An arginine projecting from a helix marked the site studied on the nitroreductase domain-containing protein of Sutterella. A methionine lay one turn away, and other basic side chains lined the neighboring loops and strands.

Target sequence: MKNSDFLNILQSRRSQGPKMQKAPAPSEEVLEAAALAARAAPSHNPAFPVRFVVADSREKLADIFEAALGPDADQAMRERARSKALKGECAILVIGPKPSHDTPAWMDRENLMTAGGALTNFLNVLWAEGFAAKTVTSREITDPQGLFDPETERLLCFILCGTQAAPAEPRPASPSILSRW

Starting minibinder, 93 residues: VFYDEDDDGGGIDDDDVDDFFDSTPPQLVIDILEEVARDDGDEEALANLRRIREAPPEEIDRLLEAFFSRLPKEKQKKGARKWKKRMRALRRQ

Folding the sequences together gives this model.
Amino acid sequence: MKNSDFLNILQSRRSQGPKMQKAPAPSEEVLEAAALAARAAPSHNPAFPVRFVVADSREKLADIFEAALGPDADQAMRERARSKALKGECAILVIGPKPSHDTPAWMDRENLMTAGGALTNFLNVLWAEGFAAKTVTSREITDPQGLFDPETERLLCFILCGTQAAPAEPRPASPSILSRW
Amino acid sequence: VFYDEDDDGGGIDDDDVDDFFDSTPPQLVIDILEEVARDDGDEEALANLRRIREAPPEEIDRLLEAFFSRLPKEKQKKGARKWKKRMRALRRQ
Repeated sequence: MKNSDFLNILQSRRSQGPKMQKAPAPSEEVLEAAALAARAAPSHNPAFPVRFVVADSREKLADIFEAALGPDADQAMRERARSKALKGECAILVIGPKPSHDTPAWMDRENLMTAGGALTNFLNVLWAEGFAAKTVTSREITDPQGLFDPETERLLCFILCGTQAAPAEPRPASPSILSRW
Repeated sequence: VFYDEDDDGGGIDDDDVDDFFDSTPPQLVIDILEEVARDDGDEEALANLRRIREAPPEEIDRLLEAFFSRLPKEKQKKGARKWKKRMRALRRQ
């Protein structure tokens, strides 16, 4: 069914970072719904090329981010890396396949397009359910400590989220990205 | 990686600081931090940024991150604010 509420949800979505995020974190039911929506993203790869992992230990995640700096990082660098893992009420890791030297560039490109669609569906469910969420860039992880297999997988990004603390400001008008040729 | 304009009420926080540094090419980070240093009259910061710009290419990322991480929070935030202004201006184009 075409529905103006559905269109409004998709068109109005805003990223809202940790200062707009409060307790409680999304419930297991909401997270499962978001993951199910993410799985609807179009994929050429029959082994769906992205998965979502809730970080139950934020301190272990901080250890992973710190370790990625290497042994020569000073205290300021270590503190900054750790703090990224500790924000928000819930952290969700977005993990996808790591290309090898034998992976054609087109295959990784299509996997990343699927992962972007899946991520956006996940974010839209959180948005529709009243959560503030933001995707956050991650450096390359050298020691994932069992979070993923670093020979075949990589961390693509992560999501910080929590109950929306205030309504989002309306999205500013933007030029259309649709044209004809 | 994913630039998405936040609804944060206009303030600059640690999340904006991380977005600035992590999603911006090193050369642009250096340019913006030079503007902050010039605004503040901080000749030592300008000298350090020049050394980073002149470093071997494989060293620039590490040196810049160490420099940025040691900056006082208020200077990191000044950089993030200048970055946000540039990103908003590009969006209008």

No experiment stands behind these structures or binding outcomes; all are predictions.

The binder initially met target Arg80 with Asp18, Phe21 and Asp22 from helix 1, and Glu65 and Phe68 from helix 4. Every substitution below was made in the binder, and each mutant was compared with its parent, the best design up to that point. Only improvements were carried forward.

## Mutant 1

Changing Asp8 to Pro and Asp22 to Asn greatly diminished predicted binding. Loop residue Asp8 had rested against target Lys19, while Asp22 formed salt bridges with target Arg80 and Lys84. Lost charge or a stiffened loop may have been responsible, but no reliable model of the complex emerged.

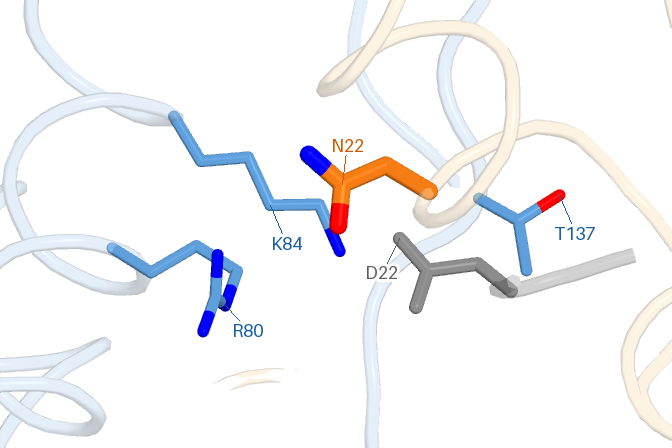
Asp22 to Asn, with the old side chain gray, the new one orange, and target Arg80, Lys84 and Thr137 blue. The close-ups each come from a single predicted structure, whose polar contacts are dashed; the text goes by what most predictions agree on, which may be fewer bonds.

## Mutant 2

With Asp15 to Leu and Asp19 to Gln introduced, predicted affinity fell. Both helix 1 aspartates had paired with target Lys134. Leucine lay against target Pro18, Lys134 and Val136, while glutamine only grazed the surface. Nonpolar contact apparently could not replace the ion pairs.

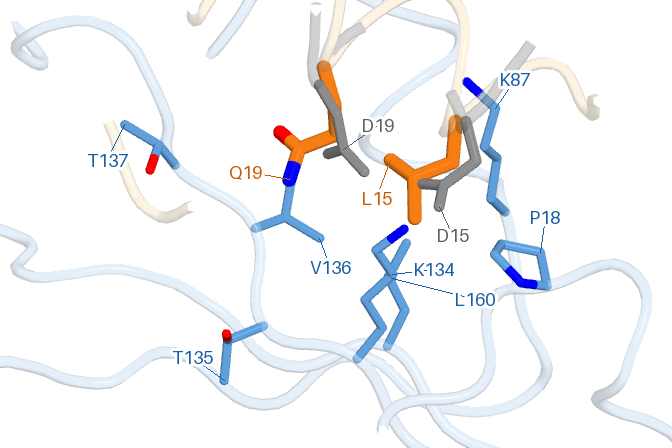
Asp15 to Leu and Asp19 to Gln beside target Pro18, Lys134, Thr135 and Val136.

## Mutant 3

The mutant combining Phe2 to Tyr, Asp15 to Ser, Asp18 to Glu and Ser69 to Ala was predicted to bind far worse. In the parent, Phe2 touched target Leu119 and Thr135, the aspartates paired with target Lys134, Arg80 and Lys87, and Ser69 met target Ala76 and Met77. The mutant could not be placed with confidence, leaving the cause unresolved.

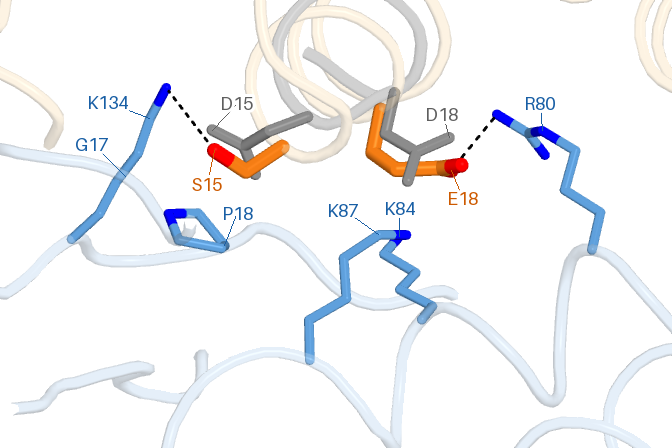
Asp15 to Ser and Asp18 to Glu with target Arg80, Lys84, Lys87 and Lys134.

## Mutant 4

Arg62 to His with Lys85 to Glu stabilized the modelled complex. On helix 4, Arg62 had made no lasting contact, whereas histidine settled against target Asp72 and Met77. Position 85, on helix 5, stayed off the interface. Both substitutions reduced positive charge, which may suit a basic site, and both passed into the new parent.

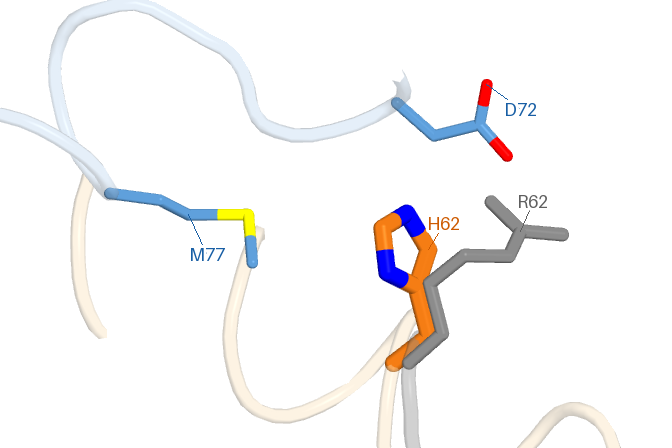
Arg62 to His beside target Asp72 and Met77.

## Mutant 5

Asp6 to Ala and Ser69 to Leu roughly preserved predicted binding. Where Asp6 had only brushed the target, alanine contacted target Arg14 and Ala168 and made a backbone hydrogen bond with target Ser15. Leu69 additionally reached target Arg80, but binder Phe2 lost its packing, possibly cancelling these gains. The parent was retained.

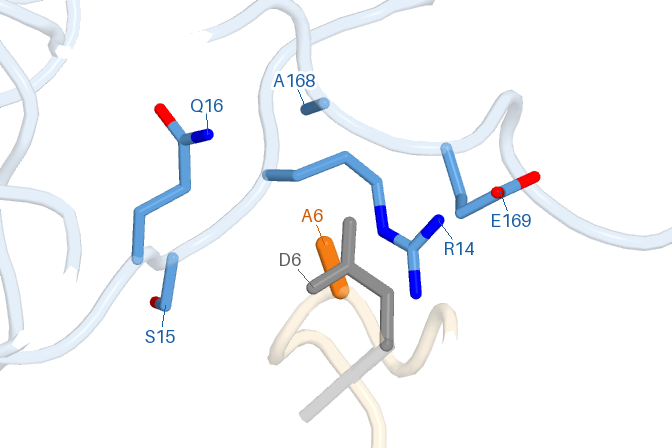
Asp6 to Ala near target Arg14, Ser15 and Ala168.

## Mutant 6

With Asp18 to Gln and Glu65 to Ile, computed affinity fell steeply. Salt bridges from these positions to target Arg80, Lys87 and Arg139 disappeared, and the binder shifted. Glutamine hydrogen-bonded to target Arg80 and isoleucine packed around target Met77, but these neutral contacts seemed a poor exchange.

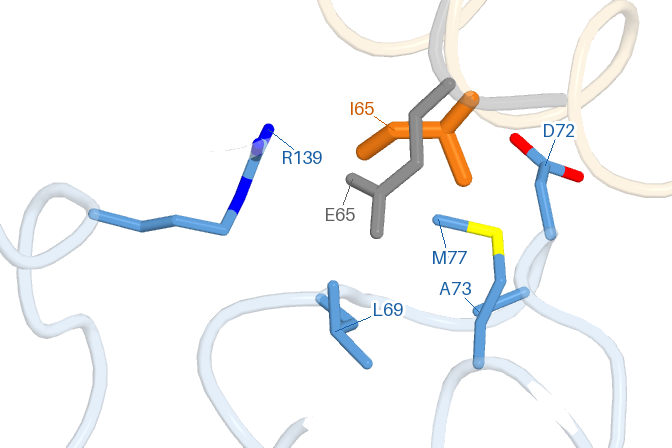
Glu65 to Ile near target Asp72, Ala73, Met77 and Arg139, with the old binder overlaid on the new pose.

## Mutant 7

The mutant carrying Asp8 to Val, Glu65 to Leu, Ala66 to Ser and Arg70 to Leu was expected to bind worse. Val8 gained contact with target Glu169, while Ser66 loosened from target Met77. The leucines gave up salt bridges to target Arg80, Arg139 and Asp74, a plausible but unisolated cause.

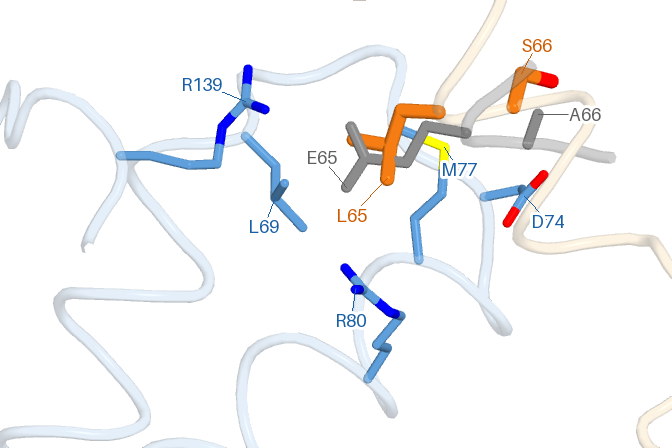
Glu65 to Leu and Ala66 to Ser with target Asp74, Met77, Arg80 and Arg139.

## Mutant 8

Glu5 to Tyr with Glu65 to Phe destabilized the predicted complex. Position 5, previously in glancing contact, gained a hydrogen bond from its backbone to target Arg14. Phe65 lay against target Leu69, Met77, Arg80 and Ala81, but this broader packing probably failed to repay the glutamate's lost salt bridges.

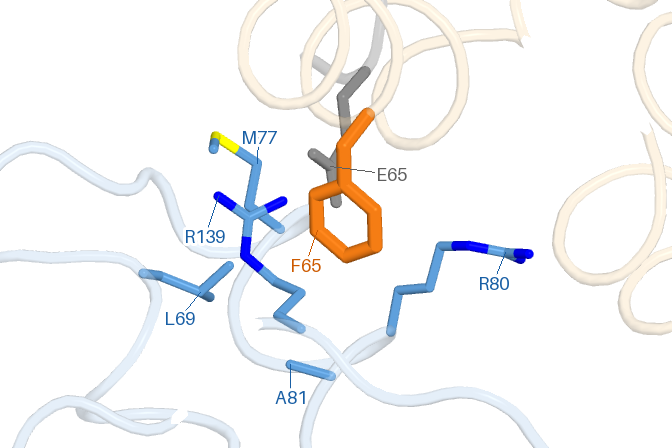
Glu65 to Phe among target Leu69, Met77, Arg80, Ala81 and Arg139.

## Mutant 9

Asp22 to Phe and Glu65 to Phe sharply diminished predicted binding. Both acids had paired with target Arg80, with Asp22 also reaching target Lys84 and Glu65 target Arg139. No dependable bound arrangement was found; presumably the bulky, uncharged rings suited this basic patch poorly.

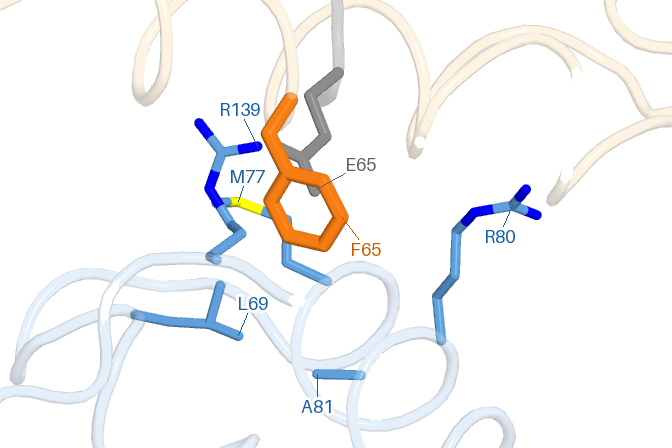
Glu65 to Phe with target Met77, Arg80 and Arg139.

## Mutant 10

With Glu5 to Tyr, Ser23 to Met, Ile52 to Met and Glu65 to Phe, expected affinity fell. The aromatic residues repeated their contacts from mutant 8, again sacrificing the salt bridges at position 65. Neither position 23 nor 52 engaged the target steadily, before or after.

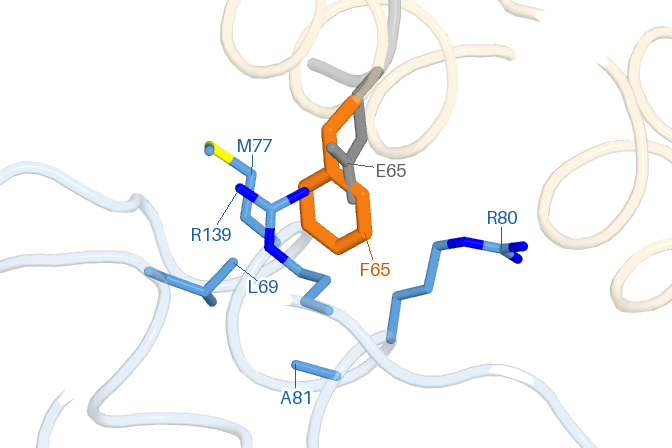
Glu65 to Phe beside target Leu69, Met77, Arg80 and Ala81.

## Mutant 11

The combination of Phe2 to Tyr, Asp6 to Arg, Asp13 to Glu and His62 to Gly was modelled as binding worse. Positions 2 and 62 lost their packing, and Arg6 brought a like charge close to target Lys134. Any of these could have contributed. Glu13 maintained contact with target Lys19.

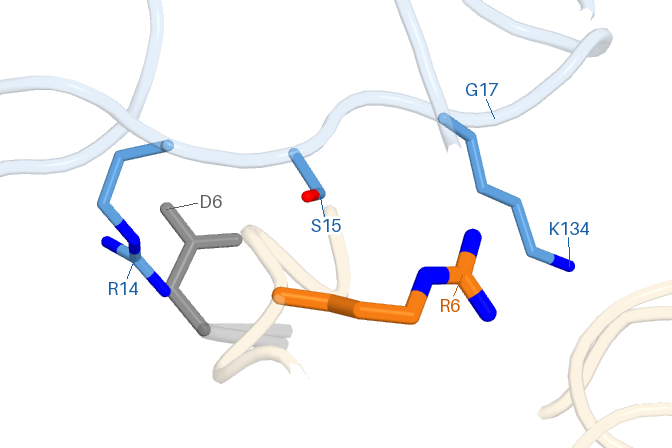
Asp6 to Arg near target Arg14, Ser15 and Lys134, with the old binder overlaid on the new pose.

## Mutant 12

Glu5 to Gly with Asp13 to Gly stabilized the computed complex, and this mutant became the parent. The substituted positions largely withdrew from target Arg14 and Lys19, respectively. Meanwhile binder Asp8 reached target Gln16, and binder Asp15 paired with target Lys19. Glycine's flexibility may have let the loop position neighboring acids more favorably.

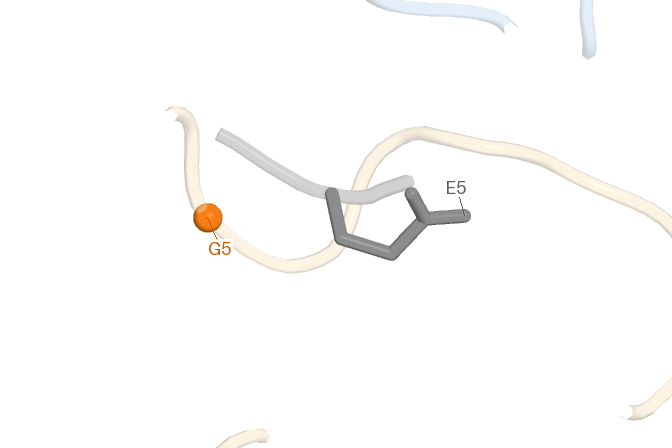
Glu5 to Gly, with the old binder overlaid on the new pose and no target residue near enough to draw.

## Mutant 13

Phe21 to Ile and Asp22 to Ser greatly diminished modelled binding. Isoleucine scarcely reached target Arg80, against which the ring had lain, and serine lost the salt bridges to target Arg80 and Lys84. Aromatic faces and carboxylates both complement arginine, so either loss could have mattered.

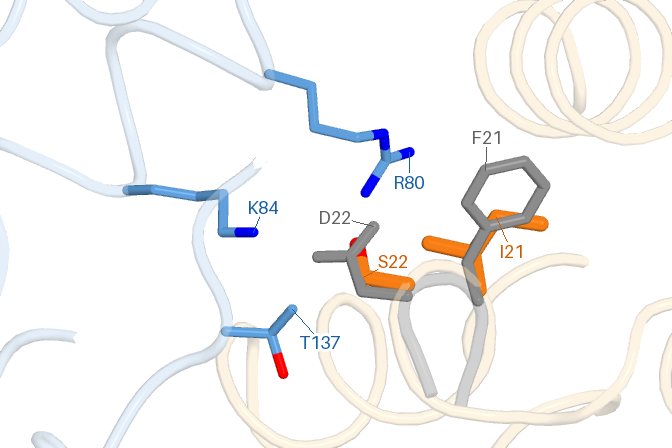
Phe21 to Ile and Asp22 to Ser beside target Arg80, Lys84 and Thr137.

## Mutant 14

With Phe2 to Leu and Ser69 to Pro, predicted affinity dropped sharply. Leucine made a backbone hydrogen bond to target Thr135 but lost the ring's packing against target Leu119, Thr135 and Cys157. Proline retained contact with target Ala76, yet binder positions 62, 65 and 69 all left target Met77, suggesting that it disturbed helix 4.

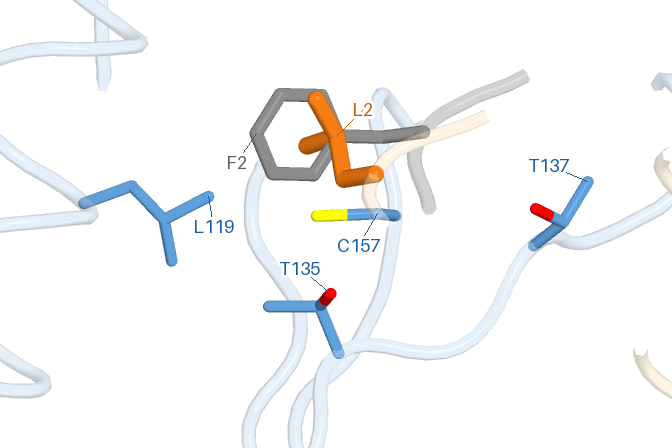
Phe2 to Leu near target Leu119, Thr135, Thr137 and Cys157.

## Mutant 15

The mutant with Gly9 to Gln, Asp15 to Trp, His62 to Lys and Glu65 to Lys was predicted to bind far worse. Gly9 had been peripheral and His62 had touched target Met77, while the acids paired with target Lys19, Lys134, Arg80 and Arg139. Charge repulsion was plausible, although no trustworthy structure was available to show it.

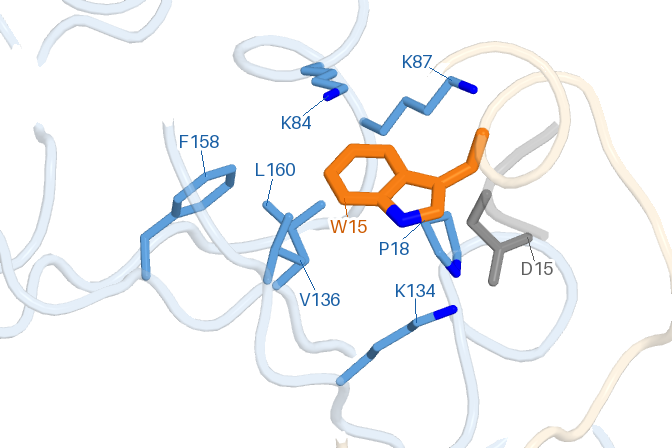
Asp15 to Trp with target Pro18, Lys134 and Val136.

## Mutant 16

Asp4 to Glu with Asp18 to Lys severely destabilized the predicted complex. Loop residue Asp4 had engaged target Arg13 and Ser15, and Asp18 had bridged target Arg80 and Lys87. The mutant's placement was uncertain. Charge reversal seemed the likelier cause, though the longer acid was not tested alone.

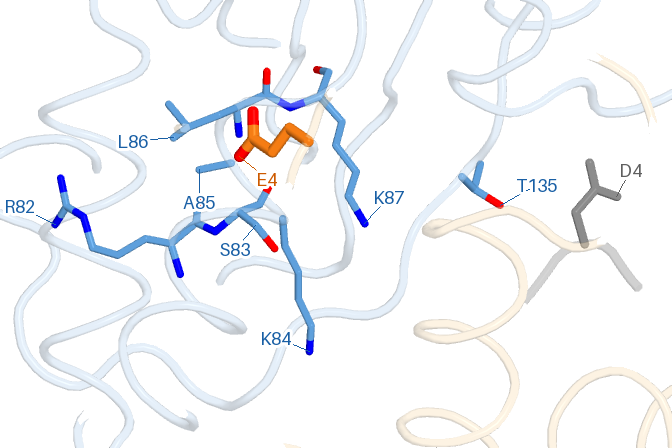
Asp4 to Glu, with the mutant overlaid on the earlier pose and target Ser83, Lys84, Lys87 and Thr135 drawn.

## Mutant 17

Thr24 to Ser, Glu59 to Lys, Glu65 to Asp and Arg70 to Asn enhanced predicted binding, and all were carried forward. Asp65 preserved the salt bridges to target Arg80 and Arg139 with a shorter side chain. Asn70 exchanged a salt bridge with target Asp74 for a hydrogen bond and added contact with target Ala76. Positions 24 and 59 remained unengaged. Helix 4 may have fitted more snugly, but binder Asp15 and Asp22 lost their pairings with target Lys19 and Arg80, respectively, so the contacts explained the gain only partly.

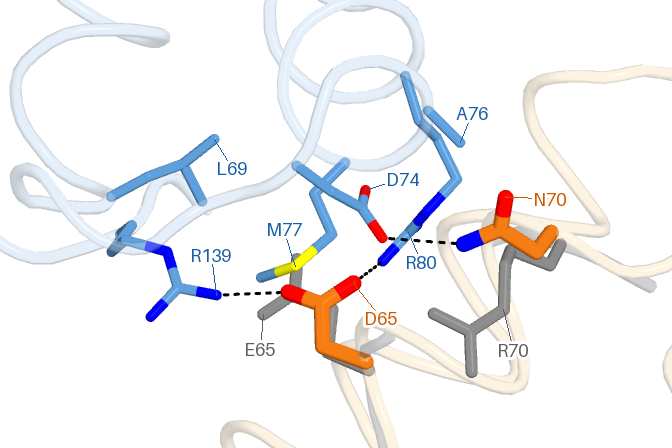
Glu65 to Asp and Arg70 to Asn beside target Asp74, Ala76, Arg80 and Arg139.

## Mutant 18

With Asp16 to Glu and Asn70 to Leu, computed affinity fell steeply. On helix 1, Glu16 kept the salt bridge to target Lys19. Leucine still touched target Ala76 but lost the hydrogen bond to target Asp74, and binder Asp15 no longer paired with target Lys134. These polar losses may account for the decline.

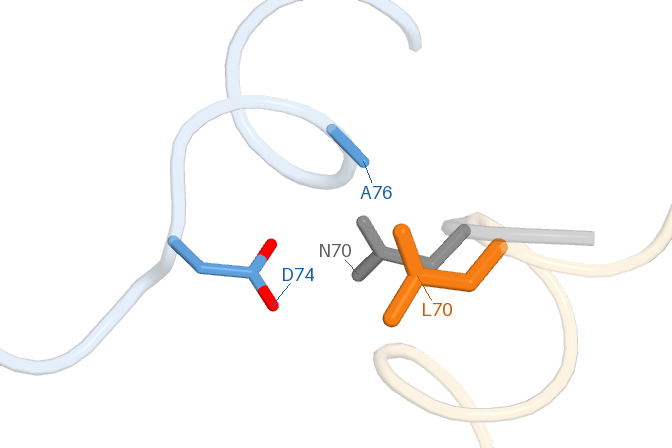
Asn70 to Leu beside target Asp74 and Ala76.

## The resulting design

Mutant 17 was the best overall, predicted to bind far better than the starting design through a confidently modelled interface. It carried Glu5 to Gly, Asp13 to Gly, Thr24 to Ser, Glu59 to Lys, Arg62 to His, Glu65 to Asp, Arg70 to Asn and Lys85 to Glu.

Final sequence: VFYDGDDDGGGIGDDDVDDFFDSSPPQLVIDILEEVARDDGDEEALANLRRIREAPPEKIDHLLDAFFSNLPKEKQKKGARKWKERMRALRRQ

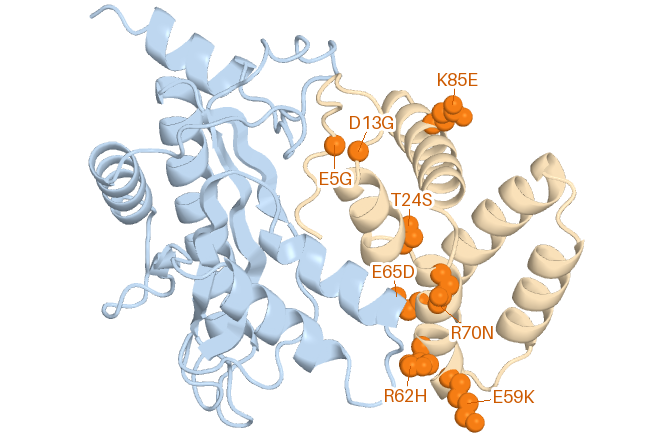
The final complex, with the target pale blue, the binder pale orange and side chains differing from the start as orange spheres.

Because substitutions came in groups, preferences at single positions remained inferences. The predictions chiefly favored carboxylates facing the target's basic residues: binder Asp15 and Asp19 at target Lys134, Asp18 at target Arg80 and Lys87, Asp22 at target Lys84, and an acid at position 65 between target Arg80 and Arg139.

Around these, they favored Phe2 against target Leu119 and Thr135, Phe21 against target Arg80, His62 against target Met77, and a hydrogen-bond donor at position 70 for target Asp74, with glycines at loop positions 5 and 13. They disfavored mutants that traded the central acids for hydrophobic or neutral residues, placed positive charge against the basic patches, or put proline in helix 4.